Target (DUF1488 domain-containing protein from Caballeronia): MDTLSVTEIVLATDGAAVEFPIFVGGREVRCLLTRDALEQFFWLPPDASEARVRKAFADGRNRIFALAVRRAMRAKTDSLKLTASDFER

Starting design (a 90-residue minibinder): STERERLLRILQKIIKRGQNNAKAYLEHKDSMSPQERESTREGIHDILKEAVEKTGPELVQGALDDFEPLIDVLVEDFGEDRKEVEKILQ

Modelled complex:
Amino acid sequence: MDTLSVTEIVLATDGAAVEFPIFVGGREVRCLLTRDALEQFFWLPPDASEARVRKAFADGRNRIFALAVRRAMRAKTDSLKLTASDFER
Amino acid sequence: STERERLLRILQKIIKRGQNNAKAYLEHKDSMSPQERESTREGIHDILKEAVEKTGPELVQGALDDFEPLIDVLVEDFGEDRKEVEKILQ
């Protein structure tokens, strides 16, 4: 029986982004990571299936969460949008 | 012509994706999970094949230098044979 915990990510219905929560100092921040960022920096092929998007996110989780936390600490907002430009630095 | 210009734009987008991913890999490789390392190998092969499939070997051969970072990762970090990797682009 495969009972792996599903990462709390939500795929946009148009496939353009992935939504996921992070917690900074006990505060929840709703993050949106664009599909383009996954393609440019996390090996997502164009026209990839939902399963492949989930795999790309899971494989890059540490880098994605590290960036999201850094942005959340600077911005003090309840939501963030992470794009390809955030990973180009 | 117009068709060549279209294919070159497609190729440049593929090259940009490859270069961005290679830079990210090189920057973070010491902290990557085993799954992310395997995805890197697969992803490089996918990009090399996509370039030839979408734009043809002639345009790709004219841009070999732009693929060098990807080839180098396969050869240096994953132990692949450079001649075999370069065949993907032919």

The structures and the binding results below all came out of a computer; nothing here was measured. Whether any of these designs really binds is unknown.

The site on the target has three parts. E39 and Q40 end a helix that runs into a mostly greasy loop, F41 to P46, with W43 in the middle. Beside it is a charged helical face with R52, K55, D59 and R63. E88 and R89 sit at the chain's end.

In the starting model, the binder's helix 1 used R17 against E39, Q40 and P46, N20 and N21 against the Q40 to W43 stretch, and H28 against R63. Helix 2 placed T40, I44 and I47 on W43, E50 on P46, and E36 and S39 among the charged residues. L70 of helix 3 also reached W43. Each candidate below changed one or two binder residues in the best design so far, "the parent".

### Candidate 1: E36->D + L70->H

In the parent, E36 on helix 2 packed on the target's D59 and formed a salt bridge with its R63. L70 on helix 3 packed on the target's W43.

This candidate was less likely to bind, by the model, so the starting design remained the parent. Neither new side chain was placed with any confidence. Aspartate keeps the charge but is shorter, and histidine is more polar than leucine beside an aromatic ring; either could have hurt, and the pair can't be separated.

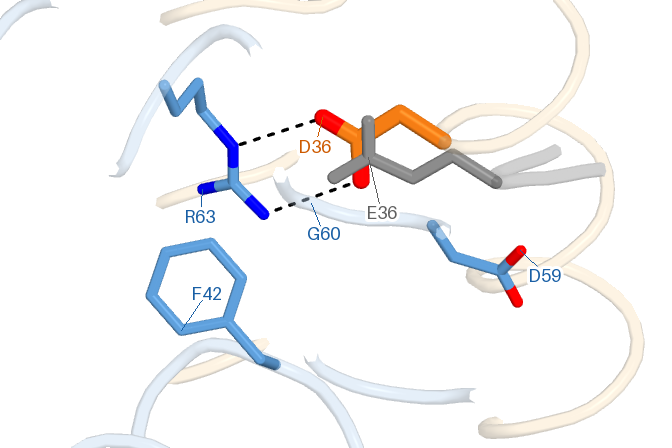
Close-up of E36->D near the target's F42, D59, G60 and R63, with the old side chain gray, the new one orange and the target residues blue. Throughout, dashed lines are the polar contacts of just the one model drawn; the description keeps to bonds found in a majority of the models.

### Candidate 2: N21->Q + A24->T

N21, on helix 1, was the busiest residue in the parent. Its side chain hydrogen-bonded to the target's backbone at E39, Q40, F42 and W43, its own backbone bonded to that of Q40, and it packed on F41 and W43. A24, one turn along, only grazed F41 and R63.

By the model, the double edit was much less likely to bind, and the parent stayed. The positions of both new side chains were uncertain. Glutamine has the same amide on a longer chain, so the added length may have upset that bonding network, though A24->T could share the blame.

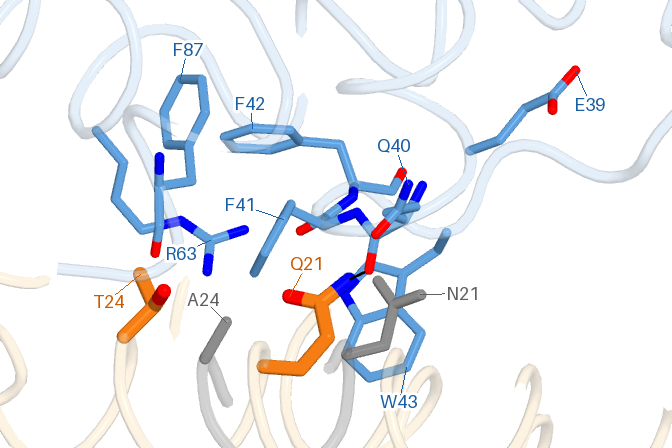
Close-up of N21->Q and A24->T near the target's E39 to W43 stretch, R63 and F87.

### Candidate 3: A22->L

A22, on helix 1, had only a marginal contact with the target's W43.

The model rated this single edit more likely to bind, and it became the new parent. The contacts don't say why: L22 touched W43 as lightly as alanine had, and L70 lost its packing on that same tryptophan.

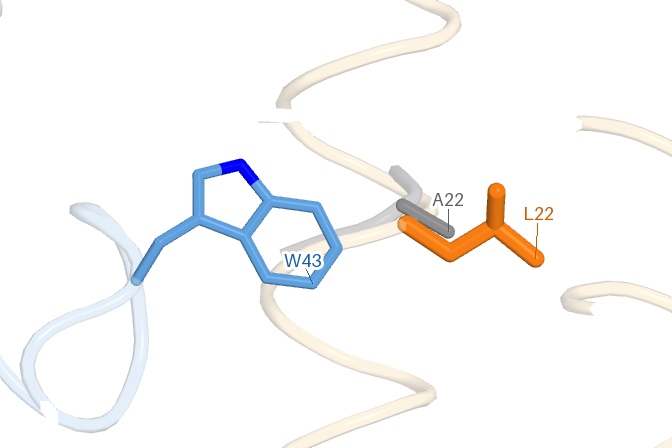
Close-up of A22->L near the target's W43.

### Candidate 4: R17->F

R17, on helix 1, lay across the target's E39, Q40 and P46.

With phenylalanine there, the design was much less likely to bind, by the model, and the A22->L parent was kept. The model gave no trustworthy position for the new ring. A likely reason is the loss of a positive charge next to the acidic E39.

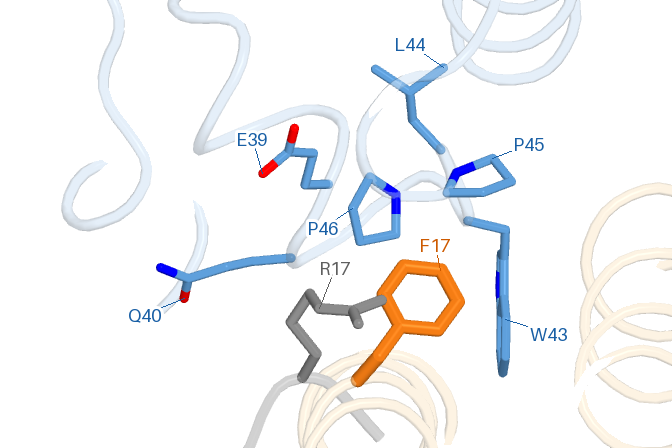
Close-up of R17->F near the target's E39, Q40 and the W43 to P46 loop.

### Candidate 5: E42->Y

E42, on helix 2, sat at the edge of the site, in slight contact with the target's K55.

By the model, this candidate was about as likely to bind as the parent, which stayed in place. Y42 had no lasting contact with the target, and nearby S39 lost its hydrogen bond to K55. The acidic residue's pairing with K55 was perhaps too weak in this parent for its loss to matter much.

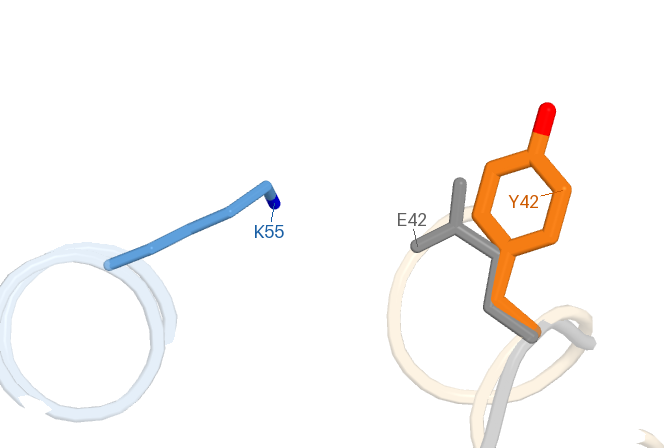
Close-up of E42->Y near the target's K55.

### Candidate 6: N20->D

N20, on helix 1, hydrogen-bonded to the target's Q40 and packed on both Q40 and F41.

The edit came out less likely to bind, by the model, and was not carried forward. D20 still packed on F41 but lost both its hydrogen bond and its packing with Q40. Aspartate is close to asparagine in size, so the swap of a neutral amide for a negative charge is the probable cause.

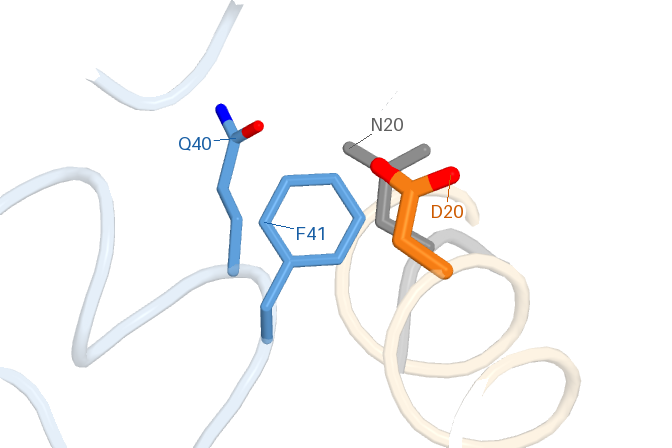
Close-up of N20->D near the target's Q40 and F41.

### Candidate 7: Y25->M + E50->A

Y25, on helix 1, made slight contact with the target's W43. E50, on helix 2, packed on P46.

The model called the pair less likely to bind, so the parent didn't change. M25 touched W43 about as lightly as before, while A50 was left with only faint contact to P45 and P46. R17 gained a salt bridge with E39 but came off P46, and S39 lost its bond to K55. The small alanine probably covers the prolines less well, but the trial doesn't isolate it.

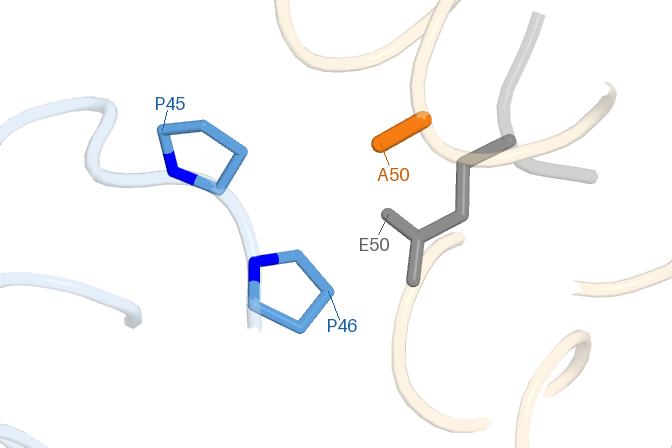
Close-up of E50->A near the target's P45 and P46.

### Candidate 8: A24->S + D46->V

A24, on helix 1, grazed the target's F41 and R63. D46, on helix 2, formed a salt bridge with R52.

Neither gain nor loss showed here: by the model, binding was about as likely as before, and the parent held. S24 made a hydrogen bond to R63, and V46 traded the salt bridge for packing on P45. New contacts may simply have offset the lost one.

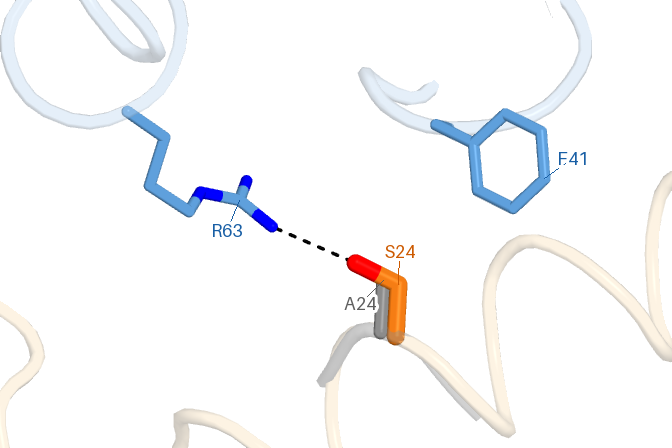
Close-up of A24->S near the target's F41 and R63.

### Candidate 9: E27->T + Q35->F

E27, on helix 1, was in marginal contact with the target's R89, and Q35, on helix 2, with D59.

Again the candidate was about as likely to bind, by the model, and the parent stayed. T27 made no lasting contact, F35 touched D59 as lightly as glutamine had, and E36 gained a salt bridge with R63. Both edited residues had little contact to lose, which fits the flat result.

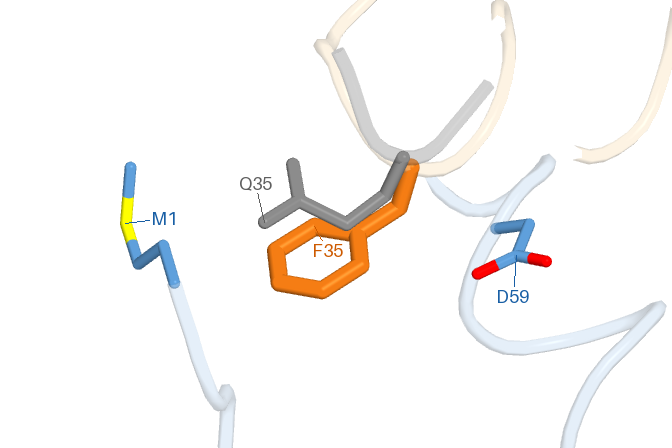
Close-up of Q35->F near the target's M1 and D59.

### Candidate 10: E27->Y + E50->L

E27 still had its marginal contact with the target's R89, and E50 its packing on P46.

This combination was much less likely to bind, by the model, and was dropped. Y27 had no lasting contact, yet L50 still packed on P46. R17 gained a salt bridge with E39 and lost its packing on Q40. Those changes don't explain so large a drop, nor which edit caused it.

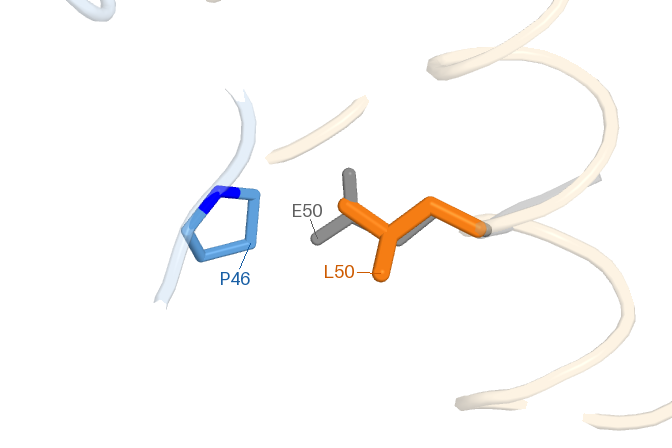
Close-up of E50->L near the target's P46.

### Candidate 11: I47->R

I47, on helix 2, packed on the target's W43.

Arginine here made the design much less likely to bind, by the model, so the parent stood. The new side chain had no reliable position. Putting a charged group where a greasy one had met an aromatic ring is the likely problem.

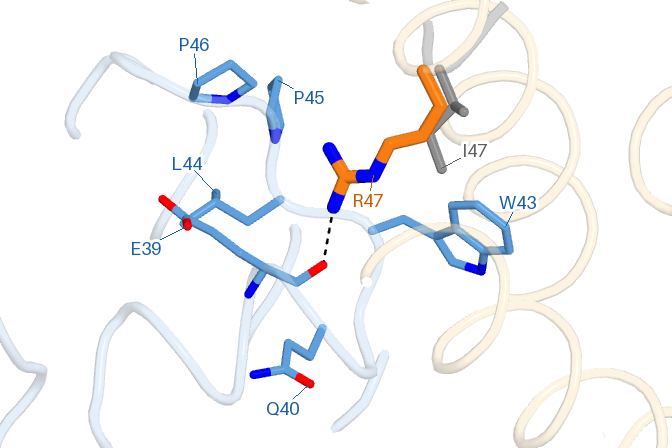
Close-up of I47->R near the target's E39, Q40 and the W43 to P46 loop.

### Candidate 12: R9->K + T40->A

R9, on helix 1, had no lasting contact with the target. T40, on helix 2, both hydrogen-bonded to and packed on W43.

By the model, the double edit was more likely to bind and became the new parent. K9 stayed clear of the target, while A40 kept the packing on W43 without the hydrogen bond. A small nonpolar residue may suit that spot, but the credit can't be assigned to either edit.

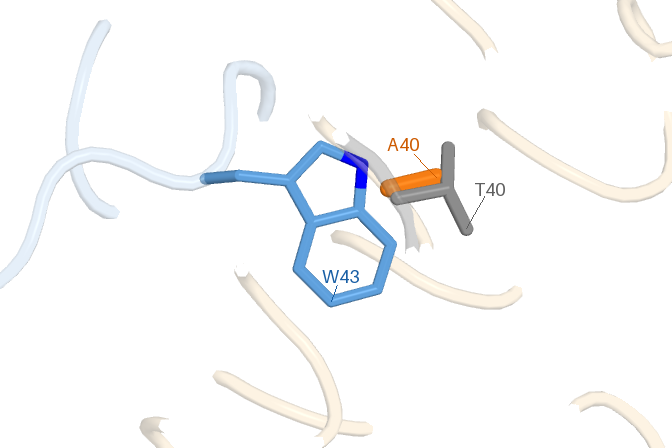
Close-up of T40->A near the target's W43.

### Candidate 13: I47->A

I47 again began packed on the target's W43.

Cut back to alanine, the design was less likely to bind, by the model, and the parent was kept. A47 no longer reached the target in any lasting way, though N21 picked up packing on Q40. The side chain was probably too small to fill isoleucine's place.

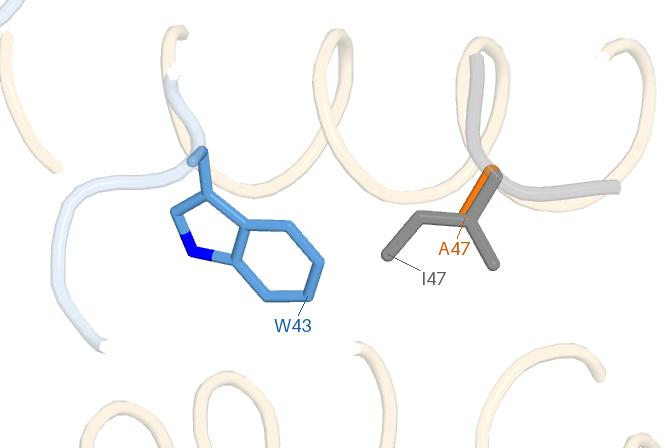
Close-up of I47->A near the target's W43.

### Candidate 14: R17->Y + G43->A

R17 packed on the target's E39, Q40 and P46. G43, on helix 2, lightly touched the target's W43.

The outcome was much less likely to bind, by the model, with no change of parent. Y17 moved its packing to L44, P45 and P46, and A43 now packed on W43. N21 gained packing on Q40, but N20 lost F41, E27 lost a salt bridge with R89, and E50 lost P46. As with phenylalanine, the missing positive charge near E39 is a fair suspect, though G43->A clouds the case.

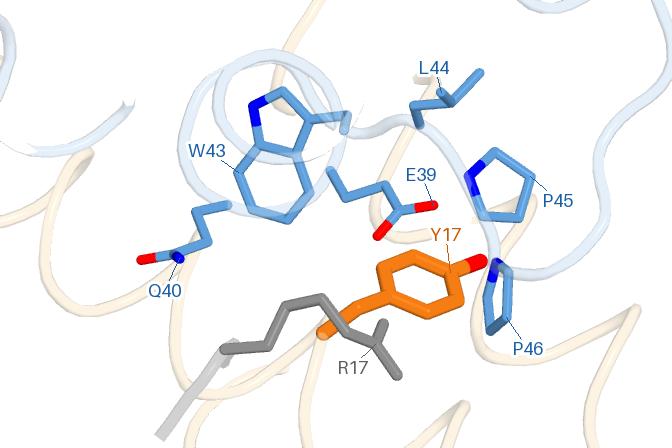
Close-up of R17->Y near the target's E39, Q40 and the W43 to P46 loop.

### Candidate 15: Y25->P + I44->F

Y25 lightly touched the target's W43, and I44, on helix 2, packed on it.

The model saw this candidate as about as likely to bind, and the parent remained. P25 and F44 both packed on W43, joined by A24, M32 and E36. Against that, E27 lost its salt bridge with R89, E42 lost one with K55, and H28 came off R63. Extra greasy contact may have balanced the lost charge pairs.

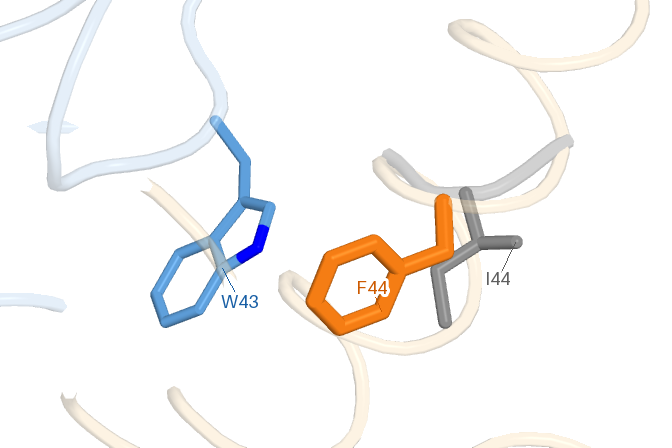
Close-up of I44->F near the target's W43.

### Candidate 16: K16->Y + E27->K

K16, on helix 1, lightly touched the target's Q40. E27 formed a salt bridge with R89 in this parent.

By the model, the pair was more likely to bind, and it became the new parent. Y16 lightly touched Q40 and E88, while K27 kept only a slight contact with R89. The contacts don't account for the gain, since a salt bridge gave way to two like charges.

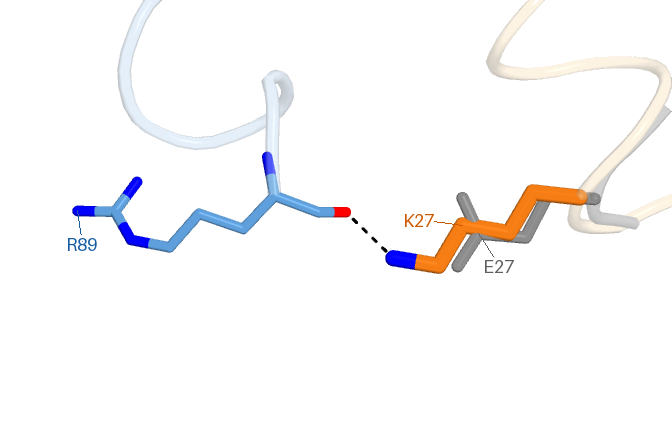
Close-up of E27->K near the target's R89.

### Candidate 17: G43->W + I44->V

The binder's G43 lightly touched the target's W43, and I44 packed on it.

This one was much less likely to bind, by the model, and the parent was retained. The new tryptophan packed on the target's W43, as Y25 and M32 now did, but V44 had no lasting contact. N21 lost its bond to the backbone of F41, S39 its packing on D59, and E42 its salt bridge with K55. So bulky a residue in place of glycine may have pushed its neighbors out of position.

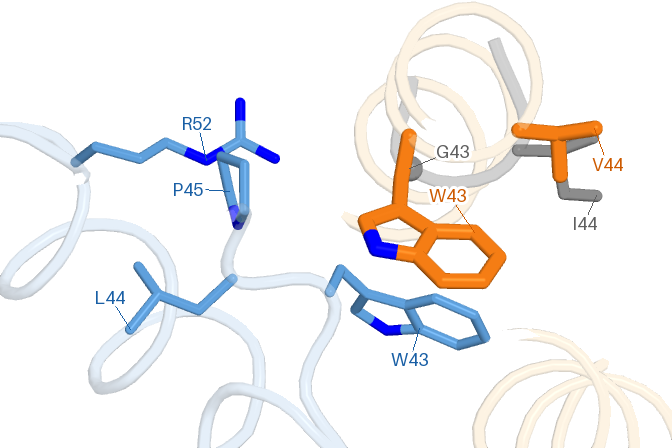
Close-up of G43->W and I44->V near the target's W43, L44, P45 and R52.

### The final design

The best design overall was the parent left standing after candidate 16. It carries A22->L, R9->K, T40->A, K16->Y and E27->K, and was much more likely to bind than the starting design, by the model.

Final design: STERERLLKILQKIIYRGQNNLKAYLKHKDSMSPQERESAREGIHDILKEAVEKTGPELVQGALDDFEPLIDVLVEDFGEDRKEVEKILQ

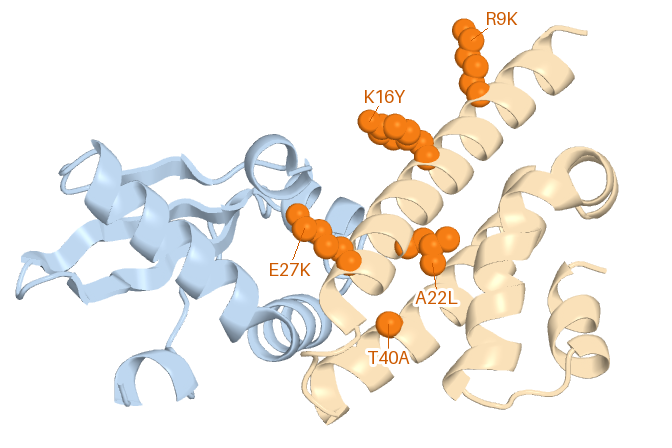
The whole final complex, with the target pale blue, the binder pale orange and the side chains that differ from the start as orange spheres.

### What this target wants from a binder

The predictions favor a greasy patch on helix 2 facing the target's W43. I47 is the clearest case: alanine and arginine each did worse there alone, arginine by more. Position 44 seems to accept phenylalanine, judging by one paired trial. Position 40 can be a plain alanine, also from a pair.

On helix 1, they favor a long, positively charged side chain at 17, beside E39. Phenylalanine failed alone in the model, and tyrosine failed in a pair. They also favor a neutral asparagine at 20, facing Q40. Asparagine at 21, bonded to the loop's backbone, looks worth keeping, though its only test included a second edit.

At the edges, E36 and E50 are best left alone on present evidence, all of it from pairs. E42 and D46 form salt bridges in the final model, yet replacing E42 alone, or D46 in a pair, cost little. Leucine at 22 was predicted to help by itself, for reasons the contacts don't show.

What to avoid, as the predictions have it, is charge against W43, aromatic rings in place of R17, and a negative charge at 20. Bulk at 43 is a probable addition to that list. More contacts on W43 did not reliably mean better predicted binding.